# A nanobody against an Astrithrvirus peptidase C51 domain-containing protein

An exposed β-strand poses a mixed chemical problem: its backbone offers hydrogen bonds with strict geometry, while its side chains present nonpolar and charged groups side by side. The site considered here, on a peptidase C51 domain-containing protein from Astrithrvirus, comprises such a strand and its neighbouring strands and loops.

Target sequence: MMHDKAAEYIGINAERKRGLMNYYNENCARFVKPSRRYYIKDGDNWCAMFTSVIANMYGLSPDQFPYEVSVGEQVKLARQMGIYTANMELAKPDDLIIFDWQGVNGWPDHVGFIKEIKNGVITTIEGNYKGTVGGRIIAMNSKFINGVIRL

Starting nanobody sequence: QVQLQESGGGLVQAGGSLRLSCAASGGTSSIIYMAWFRQAPGKAREFAAGIYWISGSTDYEDSVKGRFTISRDNAKNTMYLQMNSLKPEDTAVYYCAAIKDGGSYFLFIEENYYYWGKGTQVTVSS

Co-folded model of the target and the binder:
């Protein structure tokens, strides 16, 4: 499962984080159309980059996965691919869960992998969680959930 | 802001029982998980038991499993810890702690809890 591969990176330090950024720039950025292509830098938010790196290591093609460094652009691409839904009843492990923590602008601002859905609680694995790879617990009906990208 | 208050601590002989309570107030609608941590004399504060607030699913540290039972009453916003077959090793200050919706799933790590009670002393005599 992709979330199992993602979990291998829990608690990584800054050097290993930069290694993931280098991986993205070398292996994933080329899948983004030239007008949107961005080489991620130390100091950038990196949760969407992390999902792209894990998907690439897992072997997903750009026809299967919305490669991006921006959460908002990743969701936009997923909508164009027909794999976004706000219906959390359709969510499964390895789907991407999309958050909007600010709630003010309606623009999604964070993304992670669903690890488990059990008894109305979702467990995640996320890049850039408190500066490292971590995870959270969140209610399935939480107001902070924007939706999921079905993979 | 969430406020947590423990009660029910005290002195008990080995083999005895105590029931701890943790009352939650202020902004409690977003609580997703509550836990008891304990700190024995001269030791680090460690996870003992926890409960998912929505589902009622529970977690126990191995040394208390089978002896301690965590429960909650959502109407009263109160968590309980029933402690049976108490041993001198259970002597500690017991703290109530909470995680709001979207908090870390590493539930056994005290640094991931932002809301804490002041603690209640449990002393088990031999």
């Amino acid at each position: 499962m992709m979330h199992d591969k993602a979990a291998e990176y829990i608690g990584i330090n800054a050097e290993r984080k930069r290694g993931l950024m280098n991986y993205y720039n070398e292996n994933c950025a080329r899948f983004v159309k030239p007008s949107r292509r961005y080489y991620i830098k130390d100091g950038d938010n990196w949760c969407a980059m992390f999902t792209s790196v894990i998907a690439n290591m897992y072997g997903l093609s750009p026809d299967q996965f919305p490669y991006e460094v921006s959460v908002g652009e990743q969701v936009k691409l997923a909508r164009q691919m027909g794999i976004y839904t706000a219906n959390m009843e359709l969510a499964k492990p390895d789907d991407l869960i999309i958050f909007d923590w600010q709630g003010v602008n309606g623009w999604p601002d964070h993304v992670g992998f669903i690890k488990e859905i059990k008894n109305g609680v979702i467990t995640t694995i996320e890049g850039n969680y408190k500066g490292t790879v971590g995870g959270r617990i969140i209610a399935m009906n939480s107001k902070f959930i924007n939706g999921v990208i079905r993979l | 802001q969430v406020q947590l208050q423990e009660s029910g601590g005290g002195l008990v002989q080995a083999g005895g029982s105590l029931r701890l309570s943790c009352a939650a107030s202020g902004g409690t609608s977003s609580i997703i998980y509550m836990a008891w941590f304990r700190q024995a004399p001269g030791k680090a504060r460690e996870f003992a038991a926890g409960i998912y607030w929505i589902s009622g699913s529970t977690d126990y540290e191995d040394s208390v499993k089978g002896r301690f039972t965590i429960s909650r009453d959502n109407a009263k916003n109160t968590m309980y810890l029933q402690m049976n077959s108490l041993k001198p090793e259970d002597t500690a200050v017991y703290y109530c702690a909470a995680i709001k919706d979207g908090g870390s799933y590493f539930l056994f790590i005290e640094e991931n809890y932002y809301y804490w009670g002041k603690g209640t002393q449990v002393t088990v005599s031999s």

All structures, and all gains, losses and neutral effects, are computed rather than measured. Residues are numbered sequentially along each chain, not by an antibody scheme. Each candidate is made from, and compared with, the incumbent, the best design so far.

## CDR3 and CDR1 along the target strand

The predicted interaction between the target and the I99L variant is essentially unaffected. In CDR3, Ile99 only grazes target Ile137. Leucine packs against it, but binder Tyr105 loses its own contact with that residue, so the effects may cancel. The starting design remains the incumbent.

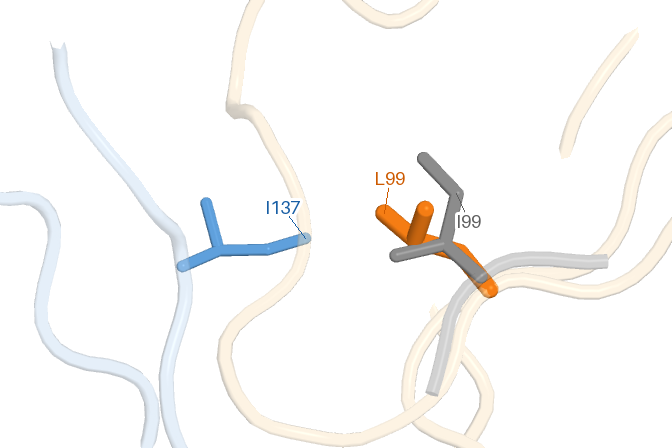
I99L beside target Ile137, with the old side chain gray, the new one orange and the target blue. The close-ups each come from a single predicted structure, whose polar contacts are dashed; some don't hold up in repeat predictions, and the text doesn't count them.

Predicted binding by the Y105L variant surpasses that of the incumbent. Tyr105 in CDR3 spreads over target Thr123, Ile125, Gly135, Arg136 and Ile137. Leucine retains only the packing against Gly135 and Arg136 and the backbone hydrogen bond to Gly135. The smaller footprint does not itself explain the gain. Y105L is carried forward.

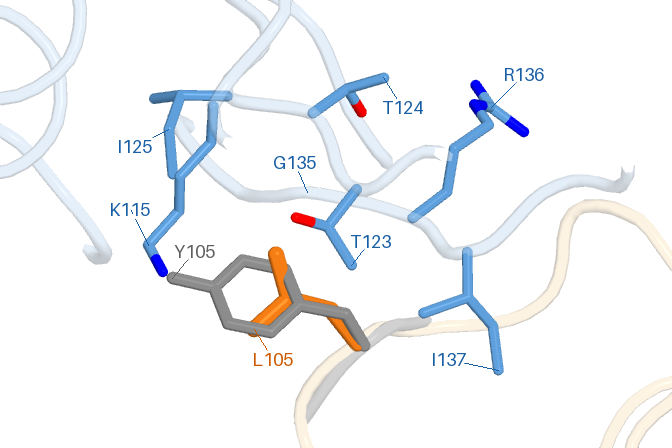
Y105L with target Thr123, Ile125, Gly135, Arg136 and Ile137.

The short version for I32T/G102I: likely far worse binding. In the incumbent, Ile32 of CDR1 rests on target Ile137, Ile138 and Ala139, while the Gly102 backbone in CDR3 hydrogen-bonds to target Arg136 and Ile137. The candidate cannot be placed reliably and is dropped. Either polarity at a nonpolar patch or bulk at a close backbone contact could be responsible.

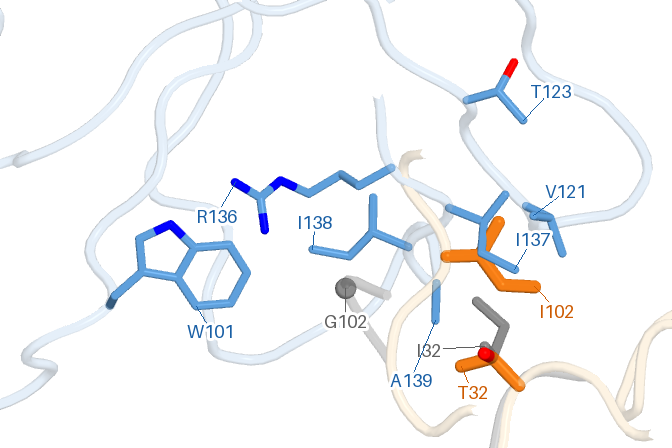
I32T/G102I laid onto the incumbent's pose, with target Arg136, Ile137, Ile138 and Ala139.

When it comes to I32L, modelled binding gets worse. Leucine touches the same target residues as isoleucine, but Ile54 in CDR2 loses contact with target Ala139. The altered branching may disturb neighbouring packing in this background, and the incumbent stands.

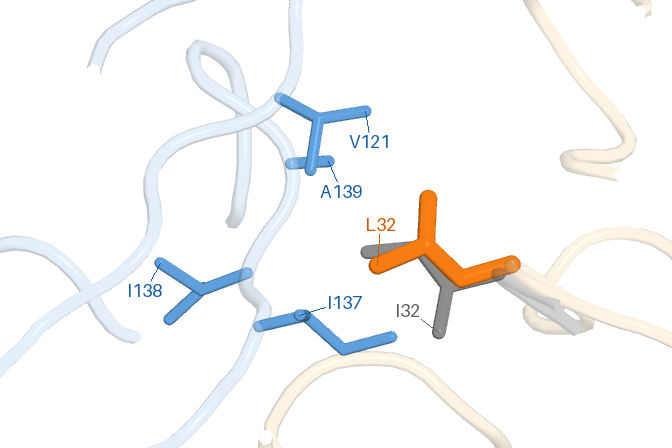
I32L with target Val121, Ile137, Ile138 and Ala139.

The S104Y mutation seems to hurt predicted binding severely. Ser104 in CDR3 hydrogen-bonds to target Tyr129 through its backbone, and the variant has no dependable bound arrangement. An aromatic ring may not fit where the loop runs so close to the target. Serine stays.

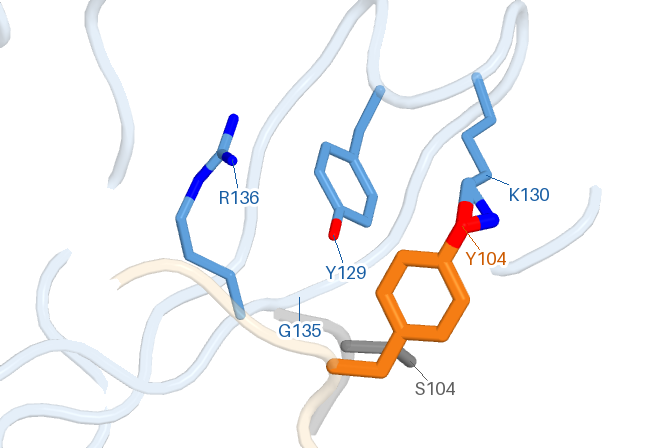
S104Y with target Tyr129, Lys130, Gly135 and Arg136.

Introduced into the incumbent, D101F/L105Q produces a large loss in computed binding. Binder Asp101 lies against target Ile138 and hydrogen-bonds to Ser142 and the Ala139 backbone, bonds that a phenylalanine side chain cannot make. Glutamine meanwhile puts a polar group where Leu105 meets target Gly135 and Arg136. The modelled complex is too uncertain to separate these effects, and neither mutation is kept.

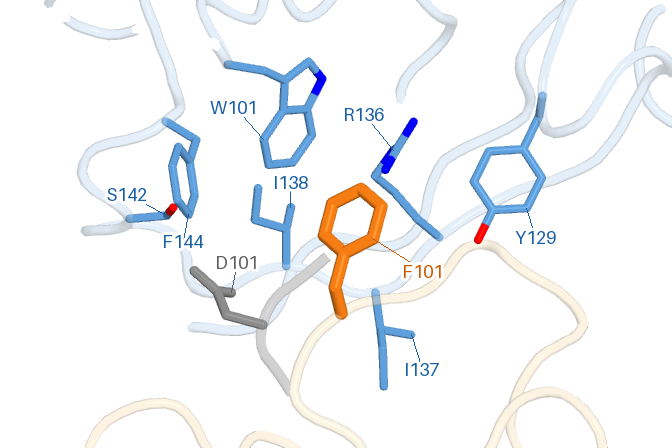
D101F laid onto the incumbent's pose, with target Ile138, Ser142 and Phe144.

The predicted interaction between the target and the F106R/N112Y variant suffers greatly. In the incumbent's CDR3, Phe106 covers target Ile10 and Asn112 just reaches target Lys130. No trustworthy pose emerges for the candidate, which is discarded. Replacing a hydrophobic contact with a charge is a plausible cause, although the tyrosine may contribute.

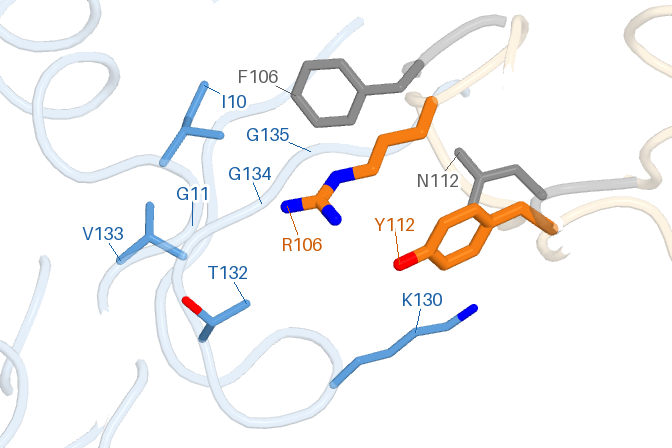
F106R/N112Y with target Ile10 and Lys130.

Computed binding by the G102P/L105Y variant trails far behind that of the incumbent, which is retained. Its position on the target is unresolved. Restoring binder Tyr105 undoes an earlier gain, but that residue was compatible with the starting complex, so suspicion falls mainly on Pro102. Proline restricts the backbone and lacks an amide hydrogen, which could disrupt pairing with target Ile137.

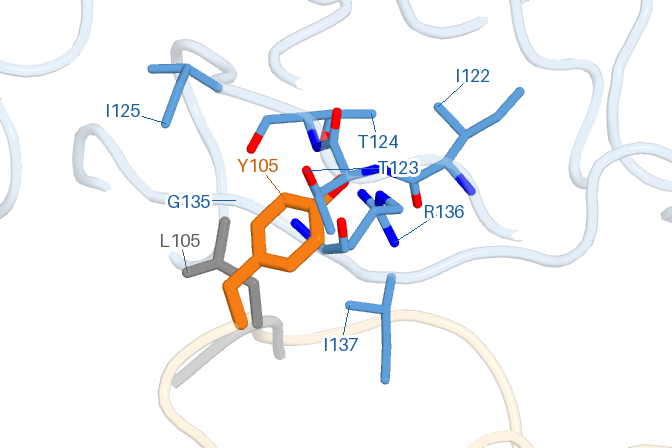
L105Y laid onto the incumbent's pose, with target Thr123, Ile125, Gly135 and Arg136.

## The CDR2 edge and the adjoining strand contacts

In short, S55G is likely to give far better binding. Ser55 in CDR2 sits against target Asn119. Glycine scarcely touches that residue, while binder Ile54 gains packing against target Gly120. Removing the side chain, or freeing the backbone, may let CDR2 settle better against this target loop. The candidate becomes the incumbent.

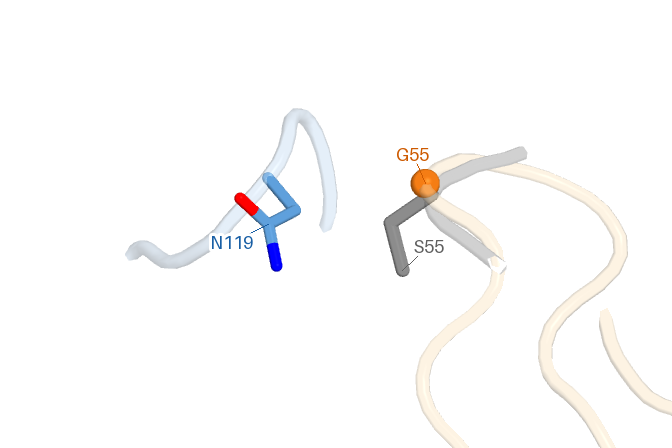
S55G beside target Asn119.

With G102I alone, predicted binding gets much worse. The backbone hydrogen bonds from binder Gly102 to target Arg136 and Ile137 give way to a complex that cannot be modelled with confidence. Together with the earlier isoleucine and proline candidates, this suggests that the position needs glycine's small size or conformational freedom. Gly102 stays.

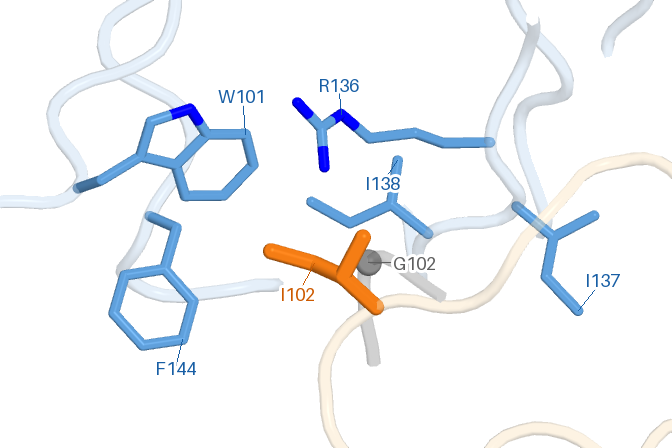
G102I with target Trp101, Arg136, Ile137, Ile138 and Phe144.

The I32L/N112E pair seems to help predicted binding. Binder Glu112 turns a marginal contact with target Lys130 into a salt bridge. Whereas Ile32 in this incumbent touches target Ile137 and Ile138, Leu32 also reaches Val121 and Ala139. Binder Ile99 and Leu107 gain packing on target Ile137, although Ile54 loses target Ala139. Since I32L alone was unfavorable, the salt bridge is an attractive explanation, but the background now includes Gly55 and neither mutation is isolated here. Both are carried forward.

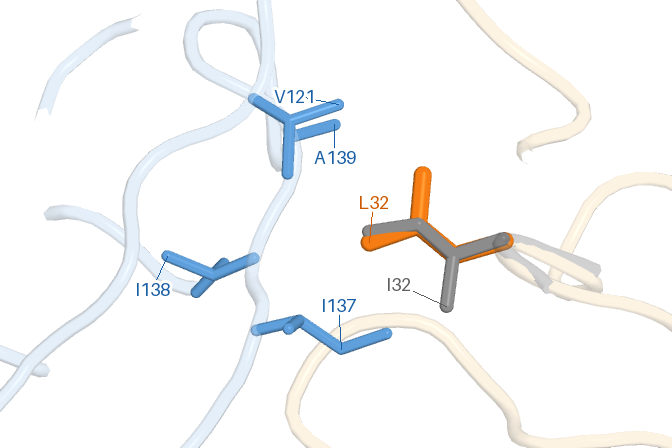
I32L among target Val121, Ile137, Ile138 and Ala139.

Introduced into the incumbent, S57I/L105F produces a loss in modelled binding. In CDR2, Ile57 trades serine's hydrogen bond to target Asn119 for packing against Lys118 and Asn119. Binder Phe105 keeps leucine's contacts and adds target Thr123, Thr124 and Ile125, while binder Leu32 loses target Ala139. The missing hydrogen bond may matter, as may the ring, which recalls Tyr105. Neither mutation is adopted.

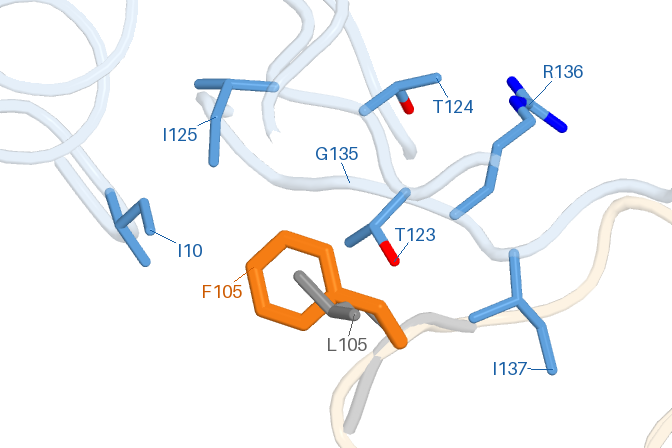
L105F with target Thr123, Thr124, Ile125, Gly135 and Arg136.

## The periphery of CDR3

The computed interaction between the target and the K100R/F108K variant is about unchanged. Binder Lys100 only brushes target Ile137, and its replacement makes no persistent contact. Neither does phenylalanine or lysine at position 108, consistent with a neutral result. The incumbent stands.

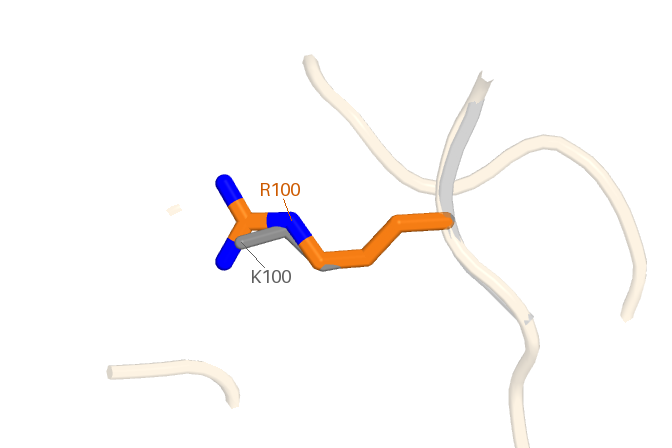
K100R, with no target residue close enough to be drawn.

Predicted binding by the F108K/Y114D variant exceeds that of the incumbent. Binder position 108 still has no lasting contact, and Asp114 gives up tyrosine's hydrogen bond to target Lys130 without replacing it, so the contacts do not explain the gain. Longer-range attraction between aspartate and that lysine is conceivable, but neither mutation is tested alone. Both are kept.

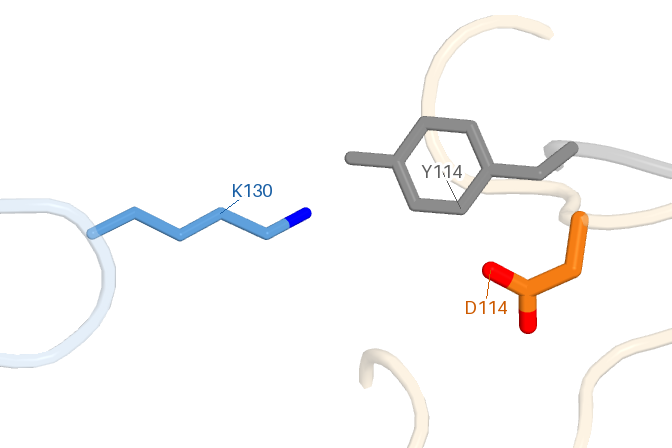
Y114D with target Lys130.

## The CDR3 backbone

In brief, G103Y is likely to give far worse binding. Binder Gly103 pairs backbone to backbone with target Ile137, and the tyrosine variant finds no convincing placement. A bulky ring probably obstructs this close approach or reshapes the loop. Glycine is retained.

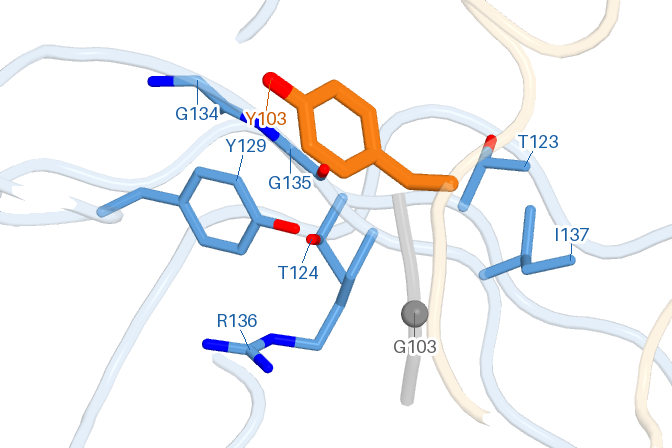
G103Y laid onto the incumbent's pose, with target Tyr129, Gly135, Arg136 and Ile137.

## The whole interface

The best design carries I32L/S55G/Y105L/F108K/N112E/Y114D. It is predicted to bind far better than the starting nanobody, and its interface is modelled with confidence.

Final sequence: QVQLQESGGGLVQAGGSLRLSCAASGGTSSILYMAWFRQAPGKAREFAAGIYWIGGSTDYEDSVKGRFTISRDNAKNTMYLQMNSLKPEDTAVYYCAAIKDGGSLFLKIEEEYDYWGKGTQVTVSS

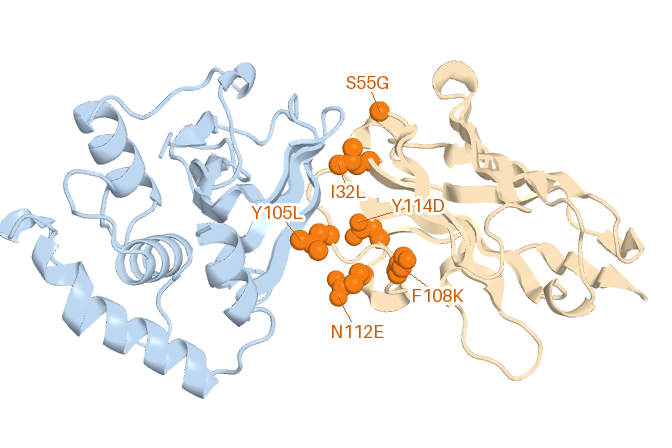
The final complex, with the target pale blue, the binder pale orange and side chains that differ from the start as orange spheres.

The predictions favor a CDR3 that lays its backbone along target Gly135 to Ile137, with glycine at binder positions 102 and 103, a small residue at 104 and leucine rather than an aromatic ring at 105. Flanking this stretch, binder Asp101 hydrogen-bonds to target Ala139 and Ser142, and binder Phe106 covers target Ile10. Both appear worth preserving, although each is changed only alongside another mutation.

Nonpolar packing from binder Leu32, Tyr52, Ile54, Ile99 and Leu107 covers the patch around target Val121 and Ile137. At the margins, the favored design has glycine at 55, a hydrogen-bonding serine at 57 facing target Asn119, and an acidic residue at 112 facing target Lys130. The predictions argue against bulk or rigidity at binder positions 102 to 104, and against choosing a side chain merely because it touches more of the target.